# A minibinder against a ProQ/FINO family protein

The starting design is a 77-residue minibinder that lays two helices against a mostly helical surface of its target, a ProQ/FINO family protein from the Rhizobium/Agrobacterium group.

Target sequence: MTKPWTVSRGPIVAADIDIHKAEAINALLVRPIGILPGKLGDHIRPFAIGLFEEIRALLKPDVGVTTLRRTVAAFVHSRRYYFASAQPDSFRHDIDGRQLEPVSDDDRVTAQNRFLTVEQ

Starting design: MAESREFFELTEEDQAAFAAWFRAFDAFDAFMERDEREGGGDEERRERRAERREVLRDYHAVEDFFDEYFARRYRRR

Predicted structure:
Amino acid sequence: MTKPWTVSRGPIVAADIDIHKAEAINALLVRPIGILPGKLGDHIRPFAIGLFEEIRALLKPDVGVTTLRRTVAAFVHSRRYYFASAQPDSFRHDIDGRQLEPVSDDDRVTAQNRFLTVEQ
Amino acid sequence: MAESREFFELTEEDQAAFAAWFRAFDAFDAFMERDEREGGGDEERRERRAERREVLRDYHAVEDFFDEYFARRYRRR
């Protein structure tokens, strides 16, 4: 039912809460990862398919996988993550923040629906 | 409150609350997938309105919790 957006709102800037969620993820890792926003002005970059397993490989030895899963879930369920993913020119990114393939049409529509739903 | 390097070194009560809160994401995902599959016009959506309200309330409660939690855990002391 949702008509896909055709006009890009450009790169989506992370809000303070998104940066805090990203900092919480990085705090669990042996090193920060480039895909996450870390400072004022940084963008929300959609994750590549399967990125969680790459992030998991960087998990500190004393941190459980469940802790990582919950922290990542908080970031990827945010409305700005959905908004960024829904842009007609959105791309997936690798762990270093490098652009990969476009977000698929189906995934863009899914993200758009979720964004519109949580905006209420 | 002790300064924390991460919020996941939590009490048992905090951990139980997080588990319950993350079920709200699962419910949200399930509702959205079902809503897209079943579709329909305004009447069908009206029938799901109560469930939608509940799912969204829970989703927003999780977001509010994270706002409060991060404000306490990452504040300099």

On the binder's first helix, Phe22, Phe25, Phe28 and Met32 cover target residues including Ala73, His77, Arg114 and Val118, while Asp29 forms a salt bridge with target Arg114. On its second helix, His60 hydrogen-bonds to the backbone of target Val118, Glu63 pairs with target Lys21, and Phe70 rests on the target helix running from Ile17 to Ala24.

Nothing here is measured experimentally; the structures and binding effects are all computational predictions. Each step makes one or more swaps in the parent sequence, the best design so far.

## Polar contacts along the binder's helices

Step 1 combines A19W, E63Q and F66Y, and comes out behind in the prediction. Binder Trp19 reaches target Thr66 and Arg70, and binder Tyr66 adds a hydrogen bond to the latter's backbone. Binder Gln63 trades the salt bridge with target Lys21 for hydrogen bonds to that lysine and the target's His77 backbone. Losing the charge may hurt, but binder Asp67 takes over the salt bridge, and no single swap can be blamed.

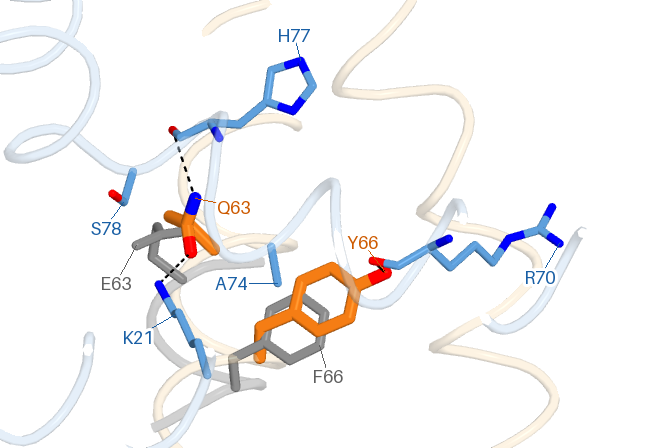
E63Q and F66Y near target Lys21, Arg70, Ala74 and His77, with old side chains gray, new ones orange and target residues blue. Dashes in these pictures mark polar contacts in a single prediction; a bond that most other predictions lack is treated as absent in the text.

Step 2 makes H60R, and predicted affinity falls sharply. Binder His60 both nestles against target Val118 and bonds to its backbone, whereas the variant cannot be placed reliably. A long, positive side chain may be hard to accommodate in this parent sequence, though there are no new contacts to confirm that.

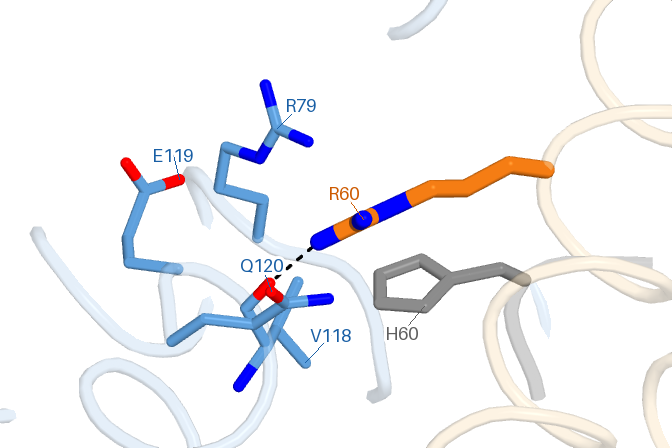
H60R beside target Arg79, Val118 and Gln120.

In step 3, D67N scores below the parent sequence. Both side chains touch target Ile17, and binder Phe70 loses contact with target Lys21. Asparagine keeps roughly the shape of aspartate without its charge, so an acid may be useful near that lysine.

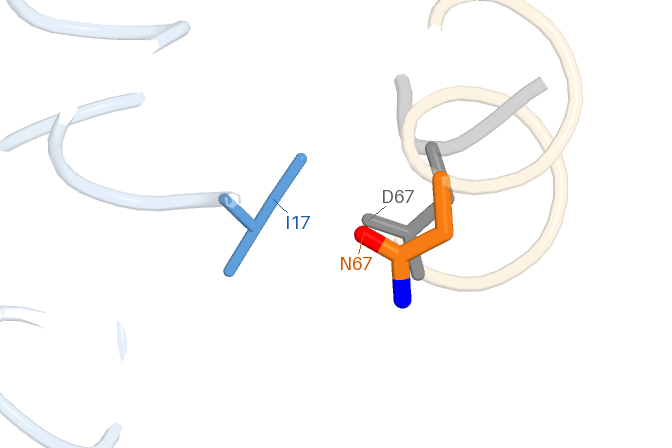
D67N beside target Ile17.

Step 4 makes E36K, and predicted affinity rises sharply. Local contacts do not explain this, since either side chain only grazes target Thr110. The binder shifts, however: its Leu10 and Phe18 gain contact with target Ala24, and its Phe18 also meets target Thr71, while some packing on target Asn113, Arg114 and Val118 disappears. The charge reversal may favor a better overall seating. E36K is carried forward.

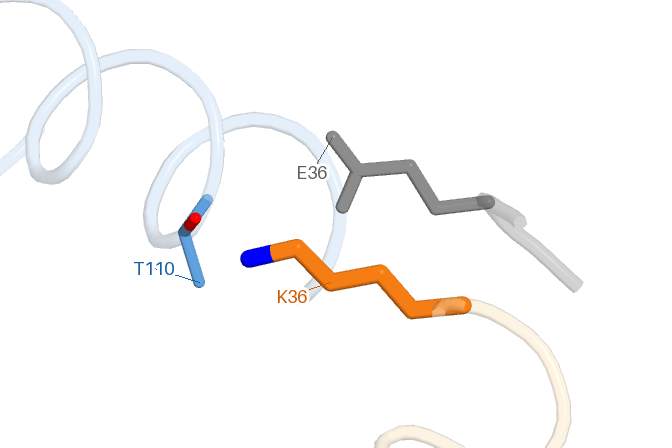
E36K beside target Thr110.

## The packed face and its borders

Step 5, Y74R, is predicted to destabilize the complex greatly. Binder Arg74 keeps the tyrosine's contact with target His20 and adds a salt bridge to target Asp16. Elsewhere, packing rearranges, with binder Trp21 leaving target Ala73 and Ala74. An aromatic ring may suit the histidine better, and the new salt bridge evidently does not repay what is lost.

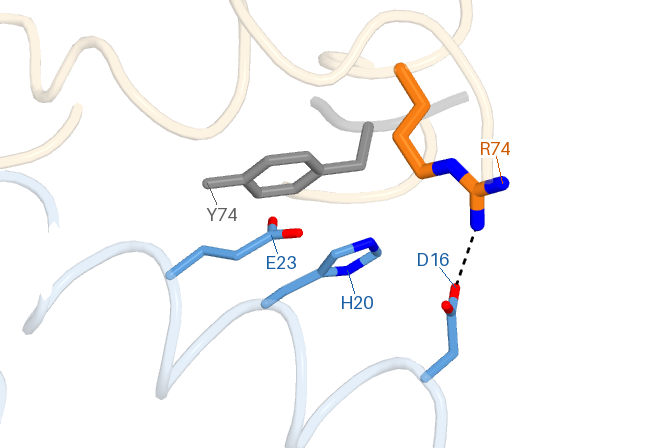
Y74R among target Asp16, His20 and Glu23.

With L10I, F28R and Y74W, step 6 comes out far behind in the prediction. In the parent sequence, binder Leu10 lies against target Ala24 and Leu28, binder Phe28 against target Thr117 and Val118, and binder Tyr74 against target His20. The variant finds no dependable binding arrangement. Putting a charge against the valine is a plausible cause, but the other swaps also reshape packing residues.

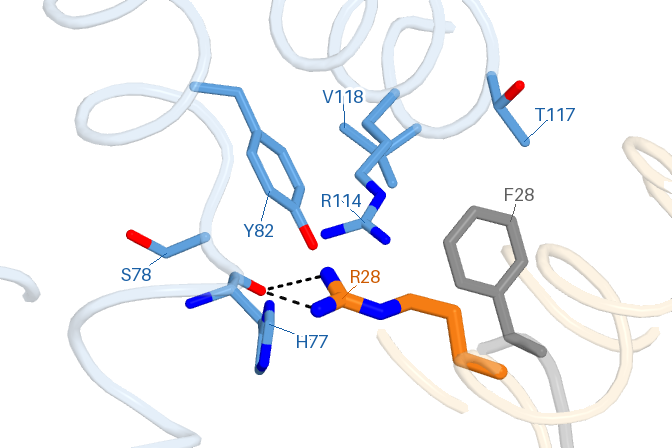
F28R among target His77, Tyr82, Arg114, Thr117 and Val118.

Step 7 introduces A19V and scores far below the parent sequence. Binder Ala19 sits against target Arg70, which the larger valine merely brushes. The binder moves, and its Leu10 and Phe18 lose the contacts with target Ala24 gained in step 4. Valine branches close to the backbone and is less comfortable in helices than alanine, either of which could disturb the fit.

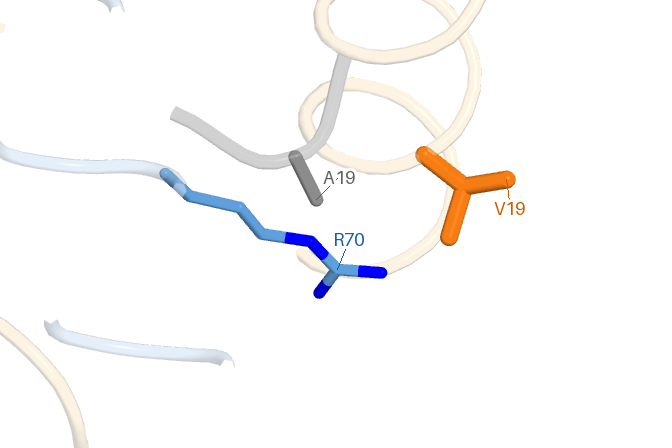
A19V beside target Arg70.

Step 8 joins R52Q, H60L and F66E, and the predicted effect is strongly negative. Beforehand, binder Arg52 hydrogen-bonds to target Gln120, binder His60 bonds to the target's Val118 backbone, and binder Phe66 covers target Lys21 and Ala74. The variant's placement is uncertain. Leucine's side chain cannot hydrogen-bond, and glutamate puts a charge where a ring was packed; either could contribute.

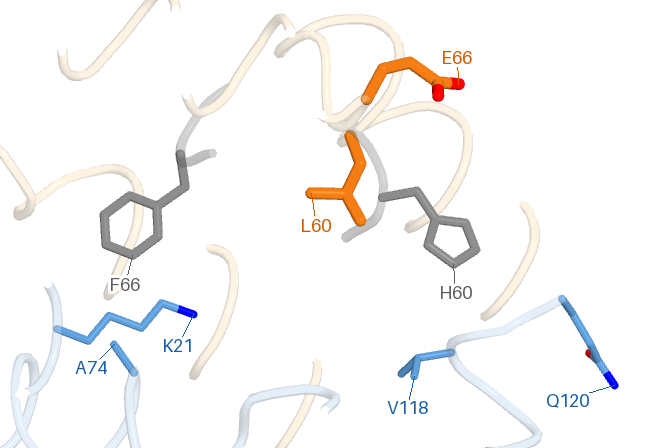
H60L and F66E, with the variant laid onto the earlier design's pose, near target Lys21, Ala74, Val118 and Gln120.

In step 9, R5K, F8I and R76Q together lower predicted affinity. Binder Lys5 preserves the salt bridge with target Glu23, but binder Ile8 scarcely reaches target Ala27, where phenylalanine covered both it and target Ala24. Binder Gln76 gives up the salt bridge to target Asp16. Each swap shortens a side chain, so lost reach may be the shared problem.

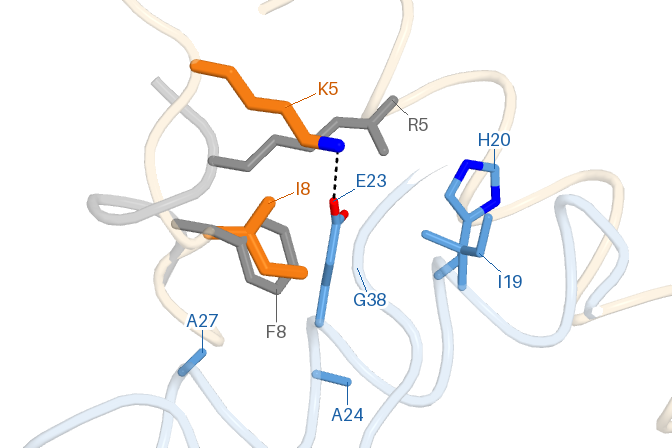
F8I and R5K near target Glu23, Ala24 and Ala27.

## The target's C-terminal end and the polar rim

Step 10 combines R52Q, H60R and F70L, and comes out ahead in the prediction. Binder Gln52 lets go of the hydrogen bond to target Gln120, while binder Arg60 bonds to the backbone of target Thr117, Val118 and Gln120, despite the nearby positive charge of target Arg79. Binder Leu70 keeps contact with target Ile17 and exchanges target His20 for Lys21. Binder Asp67 now pairs with that lysine, and binder Lys36 hydrogen-bonds to target Thr110.

All three swaps are carried forward. Arginine is well suited to donating hydrogen bonds to backbone carbonyls at a helix end, yet H60R alone scored far below its parent sequence in step 2. Its value seems to depend on context, perhaps on removing binder Arg52 or on the shift that came with E36K, and no swap here earns separate credit.

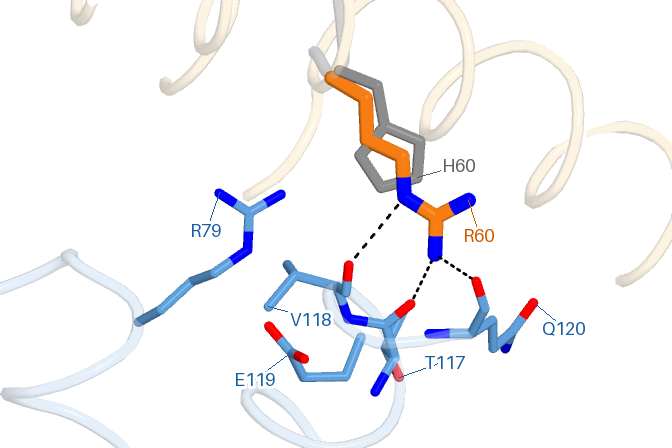
H60R among target Arg79, Thr117, Val118 and Gln120.

Step 11 brings F7L, E33V and R60N, which are predicted to destabilize the complex severely. No trustworthy placement emerges. Binder Phe7 has no lasting target contact to lose, but E33V removes a salt bridge with target Arg114, and asparagine is probably too short to reproduce the backbone bonds of binder Arg60. Those two swaps are the likelier causes, though neither is isolated.

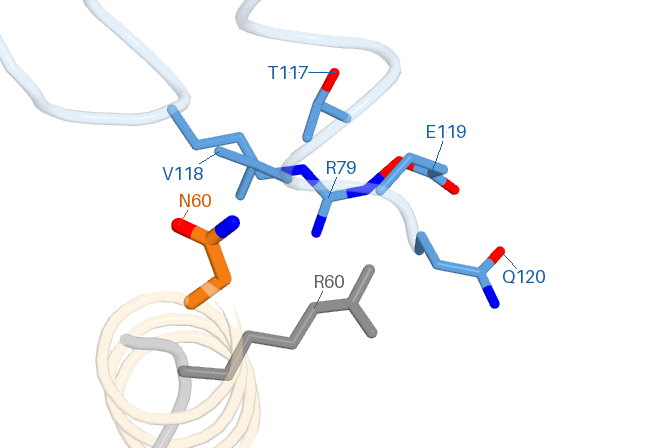
R60N among target Arg79, Thr117, Val118 and Gln120.

Step 12, Q15E, scores above the parent sequence. Binder Glu15 still touches target Thr67 but loses glutamine's hydrogen bond to it, so the local change does not explain the gain. The benefit may lie elsewhere: binder Trp21 meets target His77, binder Met32 meets target Asn113, and binder Arg49 hydrogen-bonds to target Thr117, although binder Arg60 loses its bond to the target's Gln120 backbone. Q15E joins the parent sequence.

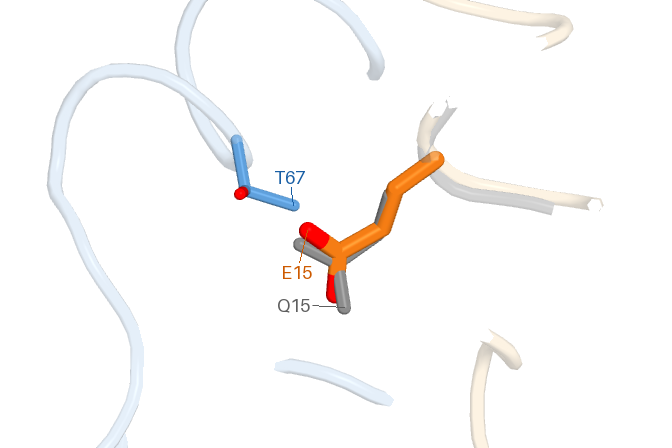
Q15E beside target Thr67.

## Around target Arg79

Step 13 makes D64S, and the predicted effect is negative. Binder Asp64 forms a salt bridge with target Arg79, whereas the small, neutral serine makes no consistent contact. Binder Glu63 also stops packing against that arginine. The simplest reading is that this positive spot favors acidic partners.

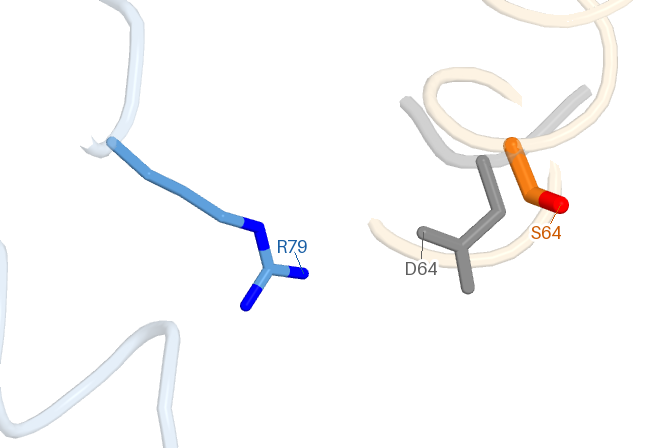
D64S beside target Arg79.

In step 14, K36R, Y59H and E63K come out far behind in the prediction. In the parent sequence, binder Lys36 bonds to target Thr110, binder Tyr59 leans on target Val118, and binder Glu63 pairs with target Arg79. The variant cannot be positioned with confidence. Turning that attraction into repulsion would fit step 13, but the other swaps may share the blame.

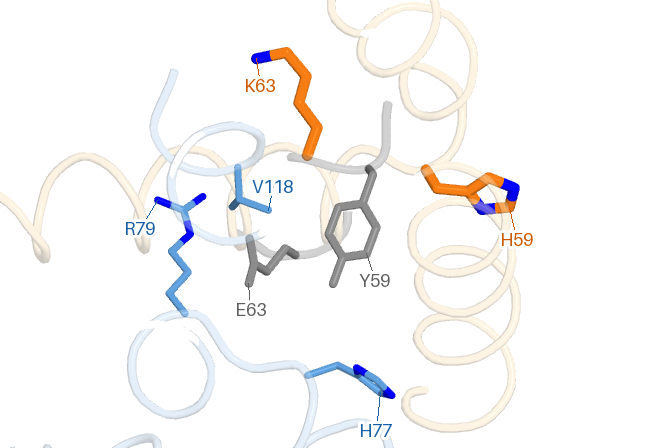
E63K and Y59H, with the variant laid onto the earlier design's pose, near target His77, Arg79 and Val118.

## The outer parts of the binder's second helix

Step 15 introduces R45T, and predicted affinity falls. Binder Arg45 only skims target Met1, and threonine holds no regular contact, so little is lost directly. However, binder Met32 and Arg49 lose the contacts gained in step 12, suggesting an indirect effect, perhaps through threonine's weaker preference for helices.

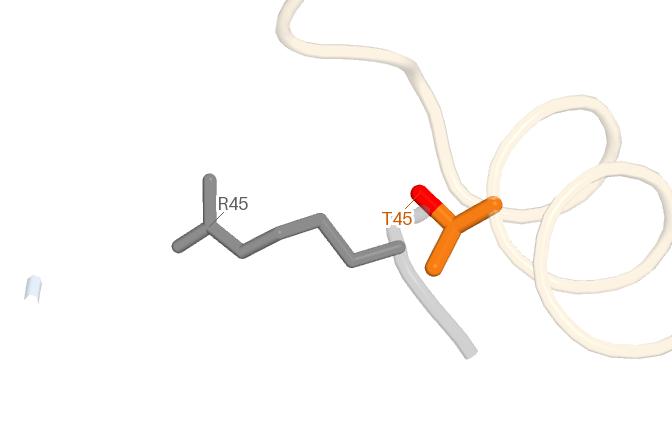
R45T, with the old binder laid onto the new pose and no target residue near enough to draw.

In step 16, Y74F scores about level with the parent sequence. Binder Phe74 stays against target His20 and also touches target Glu23 and Ala24. Set beside step 5, this suggests that the ring matters more than its hydroxyl. The parent sequence keeps its tyrosine.

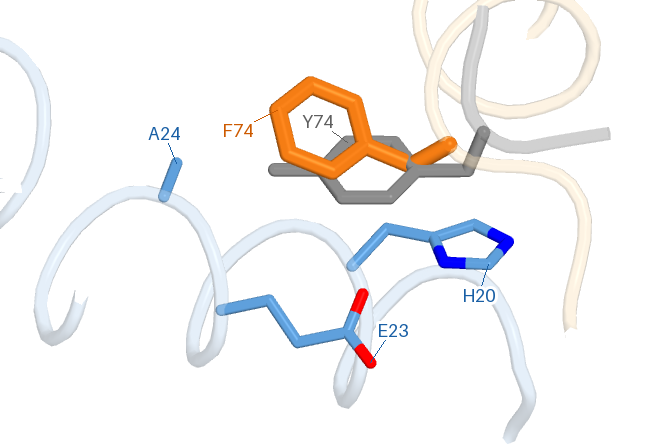
Y74F near target His20, Glu23 and Ala24.

## The interface as a whole

The best design is the one from step 12, carrying Q15E, E36K, R52Q, H60R and F70L. It comes out far ahead of the starting design in the prediction, with a confidently modelled interface.

Final design: MAESREFFELTEEDEAAFAAWFRAFDAFDAFMERDKREGGGDEERRERRAEQREVLRDYRAVEDFFDEYLARRYRRR

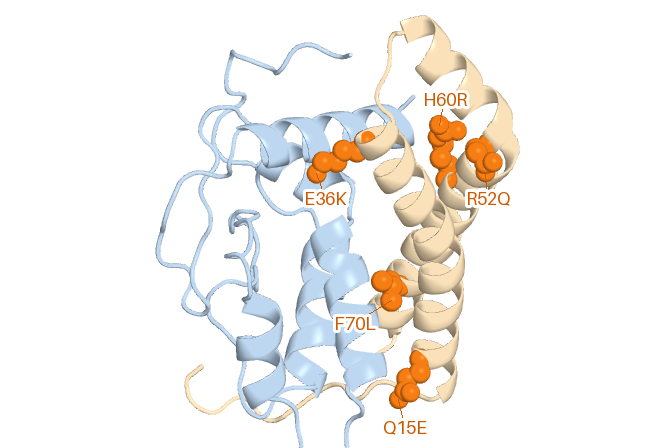
The whole final complex, with the target pale blue, the binder pale orange and side chains that differ from the start as orange spheres.

The predictions favor a broad aromatic and nonpolar face. Binder Phe18, Trp21, Phe22, Phe25 and Phe66 cover the target helix from Arg70 to His77, and binder Phe28, Met32, Leu56 and Tyr59 meet the target around Thr117 and Val118. Binder Leu10, Leu70 and a ring at position 74 cover the target stretch from Ile17 to Leu28. Small alanine is preferred to valine at binder position 19.

Around that face, they favor acids opposite the target's positive residues: binder Asp29 and Glu33 for target Arg114, binder Glu63 and Asp64 for target Arg79, and binder Asp67 for target Lys21. On the binder, lysine is much preferred to glutamate at 36, and glutamate to glutamine at 15, while Arg60 is favored only in the company of other swaps.

The predictions argue against removing those acids, putting charges in place of packed rings, and introducing valine or threonine at the helical positions tried, though several of these warnings rest on combined swaps. Even a residue that hardly meets the target deserves care, because changing it can reseat the whole binder in the model.